# Designing a minibinder against a STAS/SEC14 domain-containing protein

Target, a STAS/SEC14 domain-containing protein: MIQILEQTEGNVIATKAIEKLATSDYNILLPILTNRLGNYNKLRWYFEMENFKGWELKAFWQDAKFDLKHANDFEKIAMVGEKKWQEWMAIFMRPFTNAEIKYFDSEERDTALAWIKS

Starting binder: SVEEKIEKVMEKIWKIAEEADEDDPEEVVRRMQREMRKFLKKLREENGLSSKELRRIGFLVGFILYAGFPQ

Computed backbone of the complex, before any changes:
């Protein structure tokens, strides 16, 4: 499930993923991205995960392949997670985007929110 | 399909992460990135995707694996 957090404002989209992400969560997020890109050239994304249990990959693929055109419209991405391999994956992503990506652990939420706004 | 090929490379990258020694995180990430670049080169040759599309696939793979490999 994805929640849109109240810290969302201007070009900052703040989200929290809890347990599982499914196609319905993707369908919630994409209109918000598209709407904000109508008003801003680049977005900033705060992405927090809590008790995460994975994706429904097959359903995600059917929707994501048509909507990935915006994947590089971010200038900053704050990735808040709980696991060391999540830090590795955040670093892995850097060559595939122009966005500045930083990983923060769950105890660093306030630092991540301050950084994404800076 | 391209989707099946992408799922296969995600499995390879996830296996690198599972087998990794936590003492050398930079080398683990380099191995993952090298596998992804090899895959994207092959995908371009077989499917004629643009450089922009290939970068998007790399980003998507990273984001999906960040969120955890599916059961």
């Amino acid at each position: 499930m994805i929640q849109i957090l109240e810290q969302t404002e201007g070009n900052v989209i703040a989200t929290k993923a809890i347990e599982k992400l499914a196609t319905s969560d993707y369908n919630i997020l994409l209109p918000i991205l598209t709407n904000r890109l109508g008003n801003y050239n680049k977005l900033r994304w705060y992405f927090e995960m809590e008790n995460f249990k994975g994706w429904e990959l097959k359903a995600f693929w059917q929707d994501a392949k048509f909507d990935l055109k915006h994947a590089n419209d971010f200038e900053k991405i704050a990735m808040v997670g709980e696991k060391k391999w999540q830090e590795w994956m955040a670093i892995f992503m850097r060559p595939f985007t122009n966005a500045e990506i930083k990983y923060f652990d769950s105890e660093e939420r306030d630092t991540a929110l301050a950084w994404i706004k800076s | 399909s391209v989707e099946e090929k992408i799922e296969k490379v995600m499995e390879k990258i996830w296996k690198i992460a599972e087998e990794a020694d936590e003492d050398d995180p930079e080398e683990v990430v380099r191995r993952m990135q090298r596998e992804m670049r090899k895959f994207l080169k092959k995908l371009r040759e077989e499917n004629g995707l643009s450089s922009k599309e290939l970068r998007r696939i790399g980003f998507l793979v990273g984001f999906i694996l960040y969120a955890g490999f599916p059961q």

All structures and effects on binding described here were predicted by computation, not measured.

## The third helix and its tail

Round 1 made Q33N/L60P/F63I/A67M in the binder. Q33 had touched target F92 and P95, L60 target F60, W61 and L68, F63 a hydrophobic patch around target W45, and A67 target M49 and W55. The thing to know is that this set greatly weakened the predicted interaction. No reliable pose emerged; proline may have disrupted the third helix.

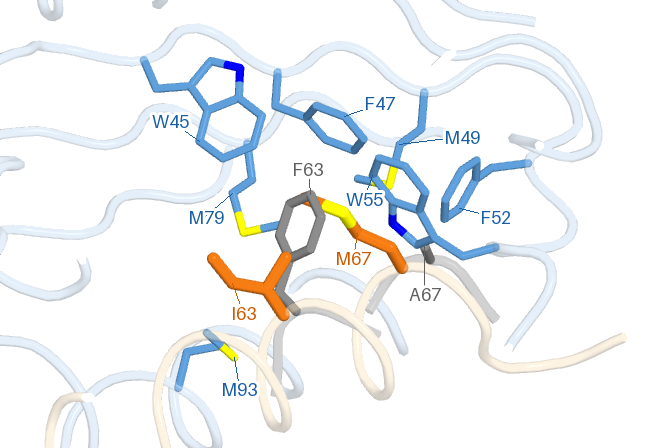
Binder A67M and F63I near target W45, F47, M49 and W55, with old side chains gray, new ones orange and target residues blue. Throughout, dashed lines are the polar contacts of just the one model drawn; the description keeps to bonds found in a majority of the models.

Round 2 tried L60A/V61I/A67Q/F69P. L60 and A67 sat as before, V61 touched target F92, and F69 had no consistent partner. The predicted effect was stronger binding, and this became the parent sequence. A60 met target D67 and L68, while I61 lost steady contact. Q67 hydrogen-bonded to target Y26, and P69 made a backbone hydrogen bond with target W55. These bonds may have anchored the helix end, though no substitution was isolated.

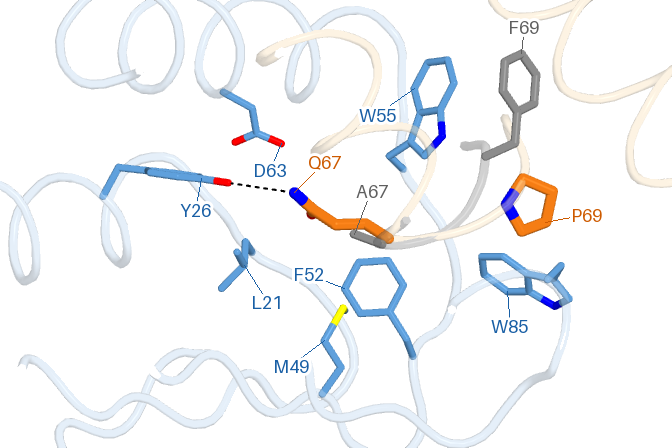
Binder A67Q and F69P near target Y26, M49, F52 and W55.

Round 3 tested R56M/Y66L. R56 touched target A71, while Y66 filled a pocket including target F47, M49, M79, A90 and Y103, hydrogen-bonding to V80, G81 and Q86. The variant's modelled affinity sank below the parent's. M56 moved to target L68 and N72, and L66 lost those bonds along with A90 and Y103, suggesting that leucine filled the pocket poorly.

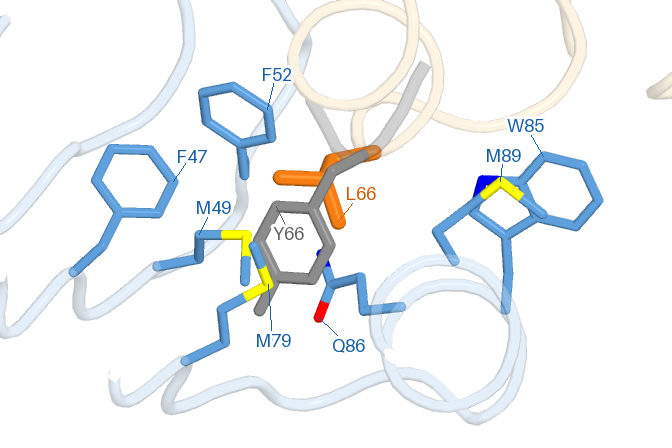
Binder Y66L near target F47, M49, M79 and Q86.

Round 4 introduced K52R/L65V/Q67E. K52 grazed target N72, L65 rested against target M89, and Q67 bonded to target Y26. These changes sharply decreased the binder's predicted affinity. R52 stayed peripheral, V65 lost steady contact, and E67 turned to target K53. Losing both the M89 and Y26 contacts plausibly loosened the helix end.

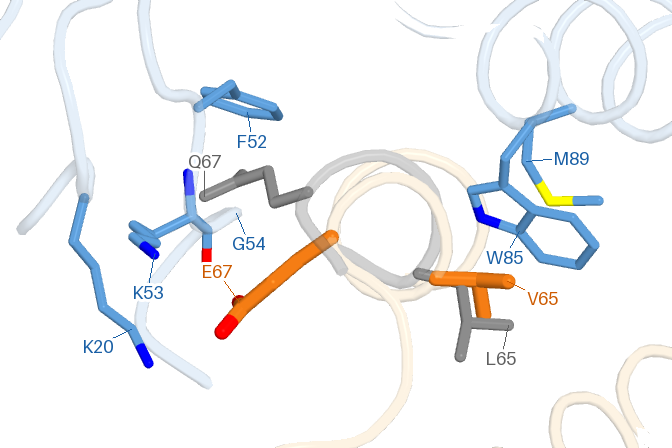
Binder Q67E and L65V near target F52, K53 and M89, with the old binder laid onto the new pose.

Round 5 made I6V/G62A/Q67R. I6 touched target F60, G62 skimmed target F92 and M93, and Q67 held target Y26. The main point is that the modelled interaction weakened greatly. V6 met target W61, A62 pressed against F92 and M93, and R67 swapped the Y26 bond for salt bridges with target D63 and D67. Those bridges may not have repaid the cost of placing a charge among aromatic rings.

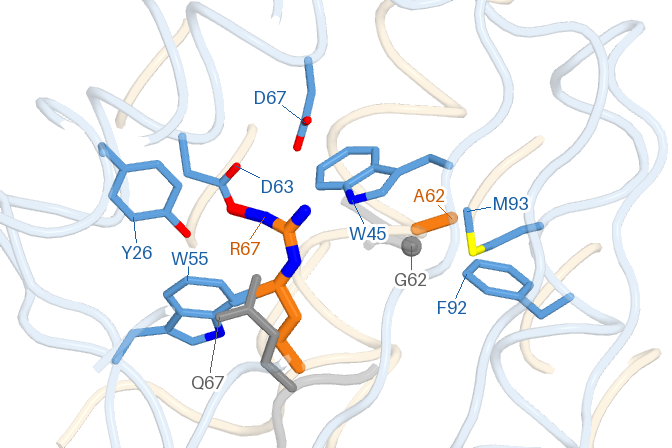
Binder Q67R and G62A near target Y26, D63, D67, F92 and M93.

## The hydrophobic pockets

Round 6 tried F59D/Y66I. F59 lay against target A71, I77, M93, F96 and T97, and Y66 occupied its pocket. The expected effect was much weaker binding. D59 hydrogen-bonded to the target T97 backbone but gave up I77, M93 and F96, while I66 lost tyrosine's hydrogen bonds. A carboxylate and a short branched chain were probably poor replacements for rings.

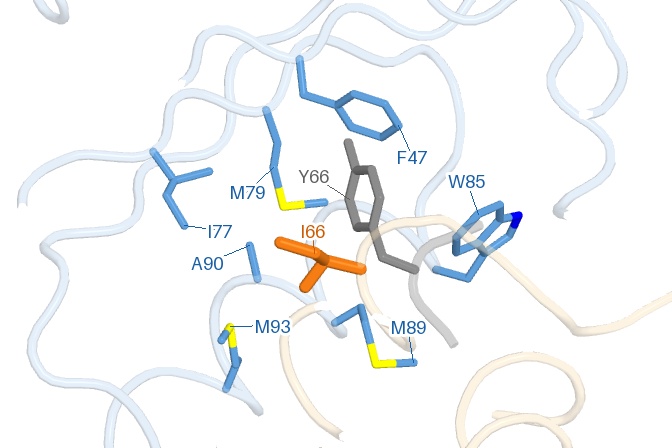
Binder Y66I near target F47, I77, M79 and M93.

Round 7 tested F63L/Y66F. F63 touched target W45, F47, D67, M79 and M93, while Y66 bonded to the target V80 and G81 backbone. Predicted affinity stayed about level with the parent, which was retained. L63 kept W45 and M93, and F66 preserved the pocket packing without those bonds. The ring apparently mattered more than its hydroxyl.

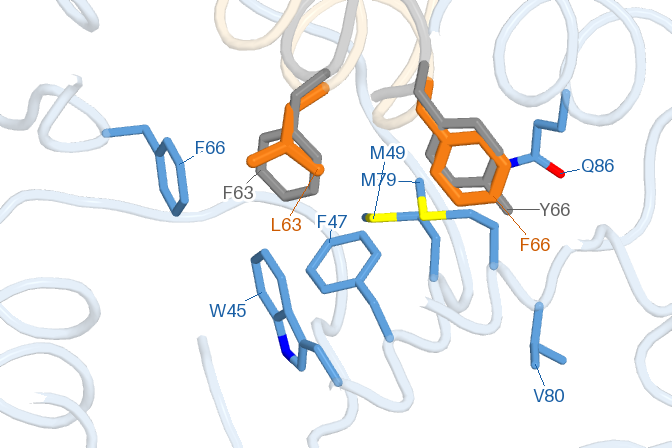
Binder Y66F and F63L near target W45, F47, M79 and V80.

Round 8 introduced E22D/F63L/Y66W. E22 touched target W88, and both rings sat as before. These changes decreased the binder's computed affinity. D22 lost its contact, L63 behaved as in round 7, and W66 entered the pocket but missed target Y103. Tryptophan may have been too bulky, although E22D could also have contributed.

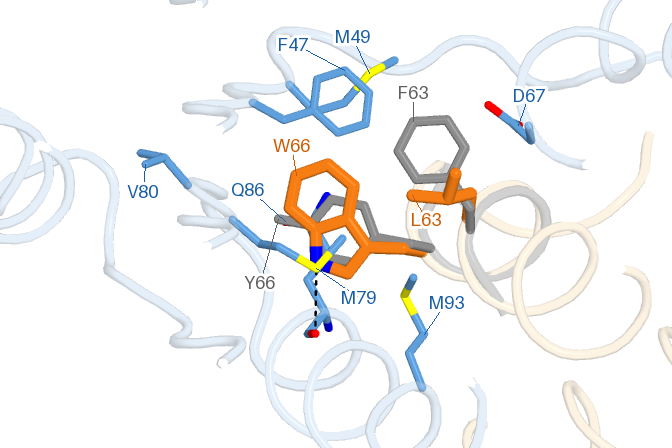
Binder Y66W and F63L near target F47, M49, M79 and Q86.

Round 9 made F59L/Y66S, replacing the rings beside target I77 and Y103, respectively. What matters is that the predicted interaction weakened greatly. L59 retained only target M93 and T97, S66 only a backbone hydrogen bond to target Q86, and the pose shifted. Underfilling both sites probably unseated the helix.

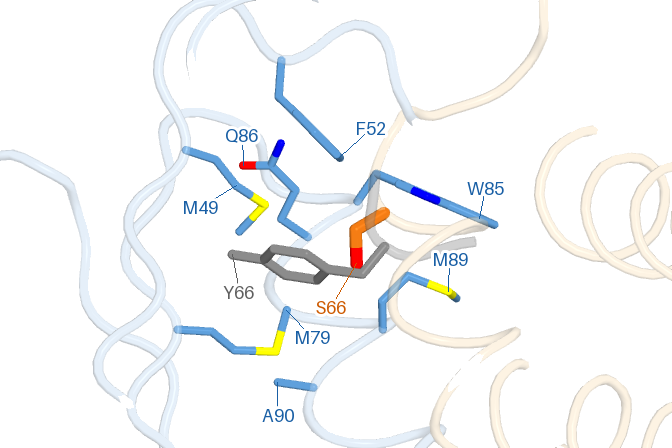
Binder Y66S near target M49, M79, Q86 and M89.

Round 10 tried R55K/F63L/Y66F. R55 hydrogen-bonded to target P95, T97 and N98, while F63 and Y66 occupied their usual sites. Binding was predicted to get neither stronger nor weaker, and the parent stayed. K55 kept the N98 bond and lay against target F96 and T97, while L63 and F66 sat much as in round 7. Arginine's bonds to the target backbone seemed dispensable.

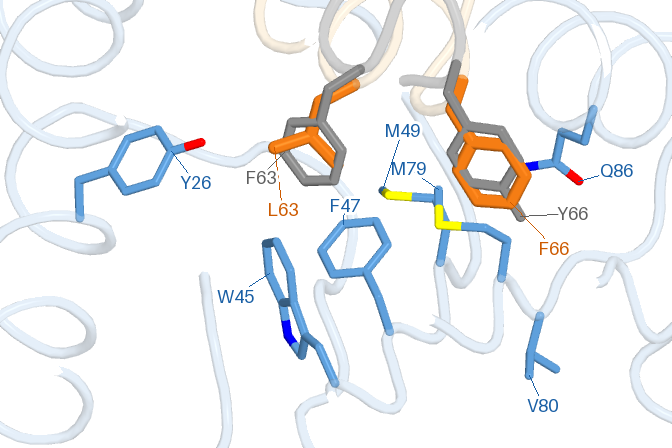
Binder Y66F and F63L near target Y26, W45, F47 and M79.

Round 11 tested F63L/I64A. F63 lay beside target W45, and I64 touched target W55, F60 and D63. The variant's computed affinity roughly matched that of the parent, which was kept. L63 remained in its patch, and A64 still met W55 and F60, adding a backbone hydrogen bond to W55. A methyl group apparently sufficed there.

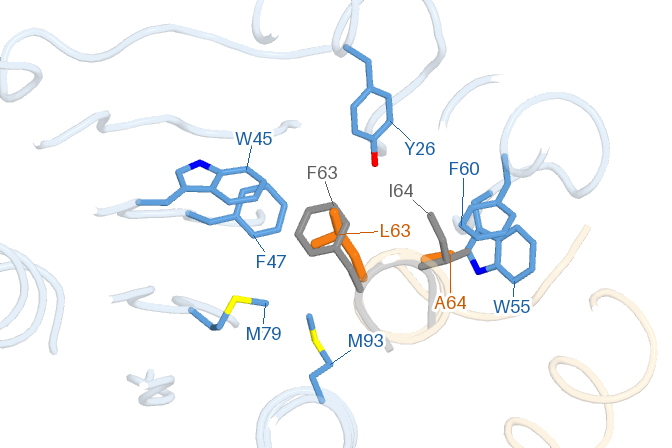
Binder F63L and I64A near target W45, F47, W55 and F60.

Round 12 introduced F59L/F63L, replacing rings that both touched target M93. The pair sharply decreased the binder's predicted affinity. L63 kept target W45, M79 and M93, but L59 lost target A71, I77 and F96. Since F63L had been tolerated in other combinations, the ring at 59 was the likelier loss.

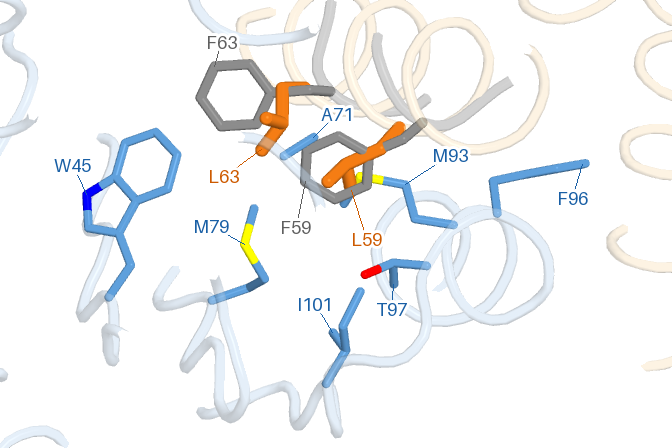
Binder F59L and F63L near target W45, A71, M93 and F96.

Round 13 made E11M/I64A/Y66F. E11 had no regular partner, I64 touched target W55 and F60, and Y66 filled its pocket. The thing to know is that the modelled interaction strengthened, making this the parent sequence. M11 reached target L57, A64 made its backbone bond to W55, and F66 kept the pocket filled. The added hydrophobic contact at 11 was a plausible contributor, but was not tested alone.

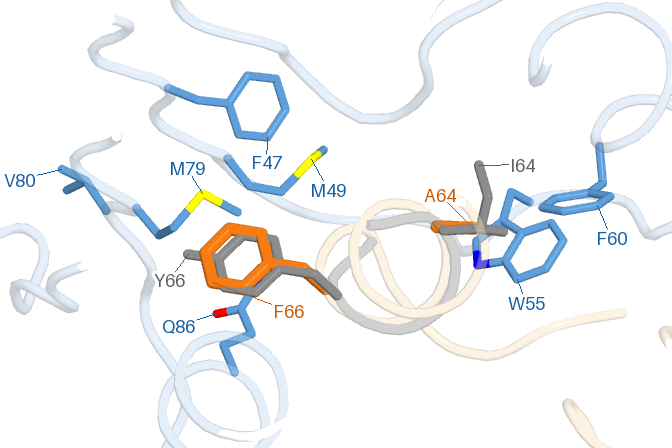
Binder Y66F and I64A near target F47, W55, F60 and M79.

Round 14 tried R55L/L65M/F66R. R55 bonded to target T97 and N98, L65 touched target W55 and M89, and F66 sat in the pocket. The predicted effect was weaker binding. L55 kept only target F96, M65 moved to target W85, and R66 largely left the pocket for a salt bridge with target D63. That bridge probably could not replace the ring's packing.

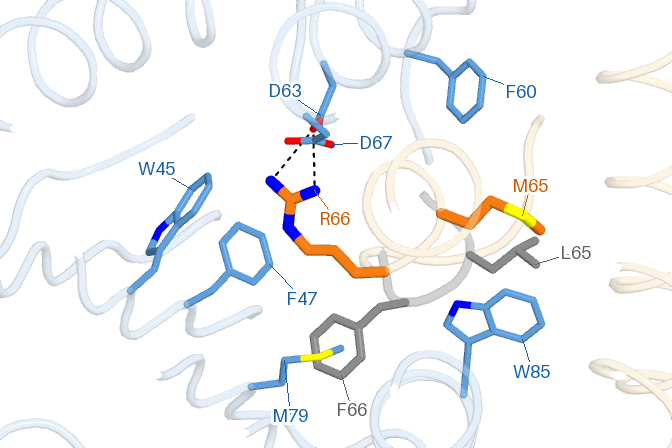
Binder F66R and L65M near target F47, D63 and W85.

Round 15 tested A20F/M36Q/F63K/A64M. A20 touched target W88, M36 target F92 and F96, F63 the target W45 patch, and A64 target W55 and F60. Modelled affinity fell far below the parent's. F20 and M64 gained contacts, Q36 kept its neighbors, and K63 formed salt bridges with target D63 and D67. Several other binder residues lost target W88. Crowding, or polar groups in hydrophobic sites, may have been responsible.

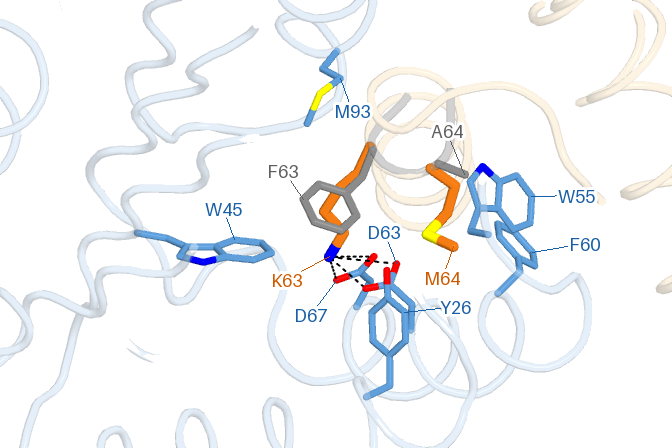
Binder F63K and A64M near target W45, W55, D63 and D67.

## The edges of the interface

Round 16 introduced R37Q/K42E in the second helix. R37 only brushed target P95, and K42 had no steady partner. These changes increased the binder's predicted affinity, and the variant became the parent sequence. Q37 skimmed target F96 and E42 stayed free, while binder Q33 gained a hydrogen bond to the target F92 backbone. The substituted residues' own contacts did not explain the gain.

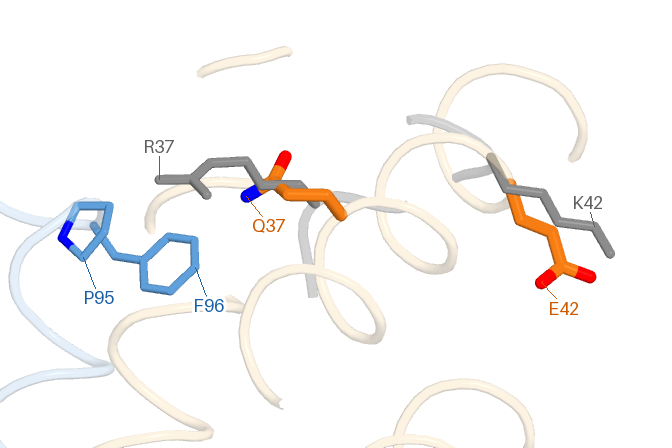
Binder R37Q and K42E with target P95 and F96.

Round 17 made E22L/R55M/L65Q/Q71L. E22 touched target K84, R55 target F96, and L65 target W55 and M89, while Q71 made backbone bonds with target W55 and L57. The point to note is that the computed interaction weakened. L22 hardly reached the target, M55 added target T97, and Q65 lost W55. L71 lay along target G54 to E56 without the L57 bond, and binder Q67 released target Y26. The helix end and tail had perhaps loosened.

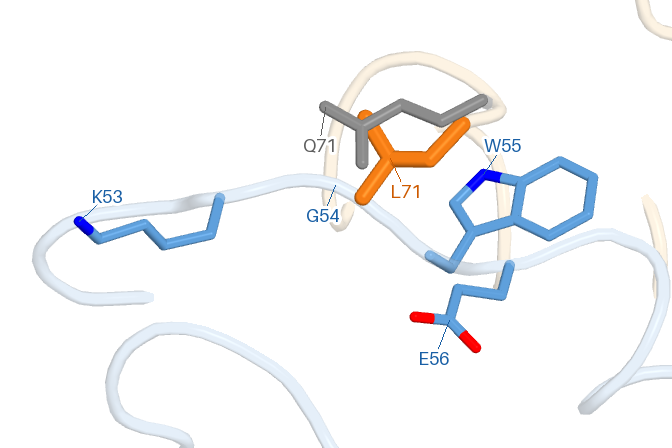
Binder Q71L near target G54, W55 and E56.

Round 18 tried E7L/A60R. E7 touched target L57, and A60 sat against target F60, D67 and L68. The computed effect was weaker binding. L7 only grazed L57, and R60 formed a salt bridge with D67 but lost L68. Binder F59 and F63 also lost D67, suggesting that arginine disturbed the packing nearby.

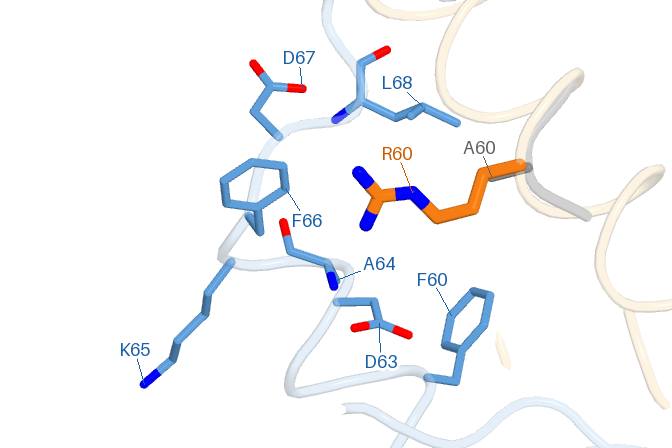
Binder A60R near target F60, D67 and L68.

## The whole interface

The best design came from round 16, carried the substitutions of rounds 2, 13 and 16, and was predicted to bind far better than the start, with a confidently modelled interface.

Final binder: SVEEKIEKVMMKIWKIAEEADEDDPEEVVRRMQREMQKFLKELREENGLSSKELRRIGFAIGFALFQGPPQ

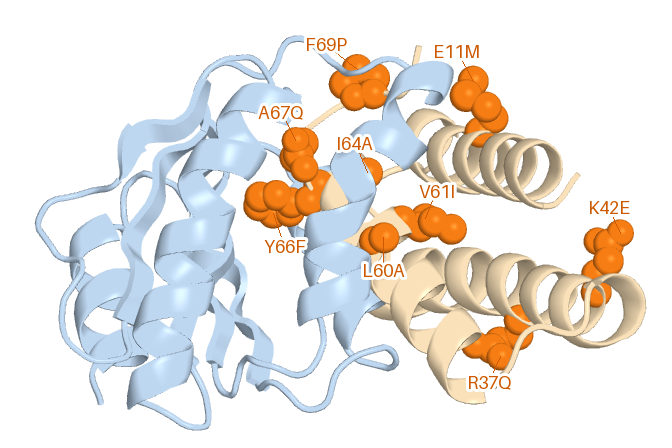
The final complex, with the target pale blue, the binder pale orange and side chains that differ from the start as orange spheres.

The predictions favor a binder that fills this target's hydrophobic sites from its third helix: phenylalanine at binder position 59, phenylalanine or leucine at 63, and phenylalanine or tyrosine at 66. Alanine suffices at 60 and 64, while L65 and Q67 appear to seat the helix end against target M89 and Y26. The tail, including P69, pairs with the target backbone at W55. The other helices cover target L57, W88 and F92, using side chains such as binder M11, V29 and M32.

The predictions disfavor proline within the third helix, non-aromatic residues at 59 or 66, and probably tryptophan at 66. They also argue against charges at 60, 63, 66 or 67: every variant that reached for a salt bridge with target D63 or D67 from these positions was predicted to bind more weakly, though each carried other substitutions too.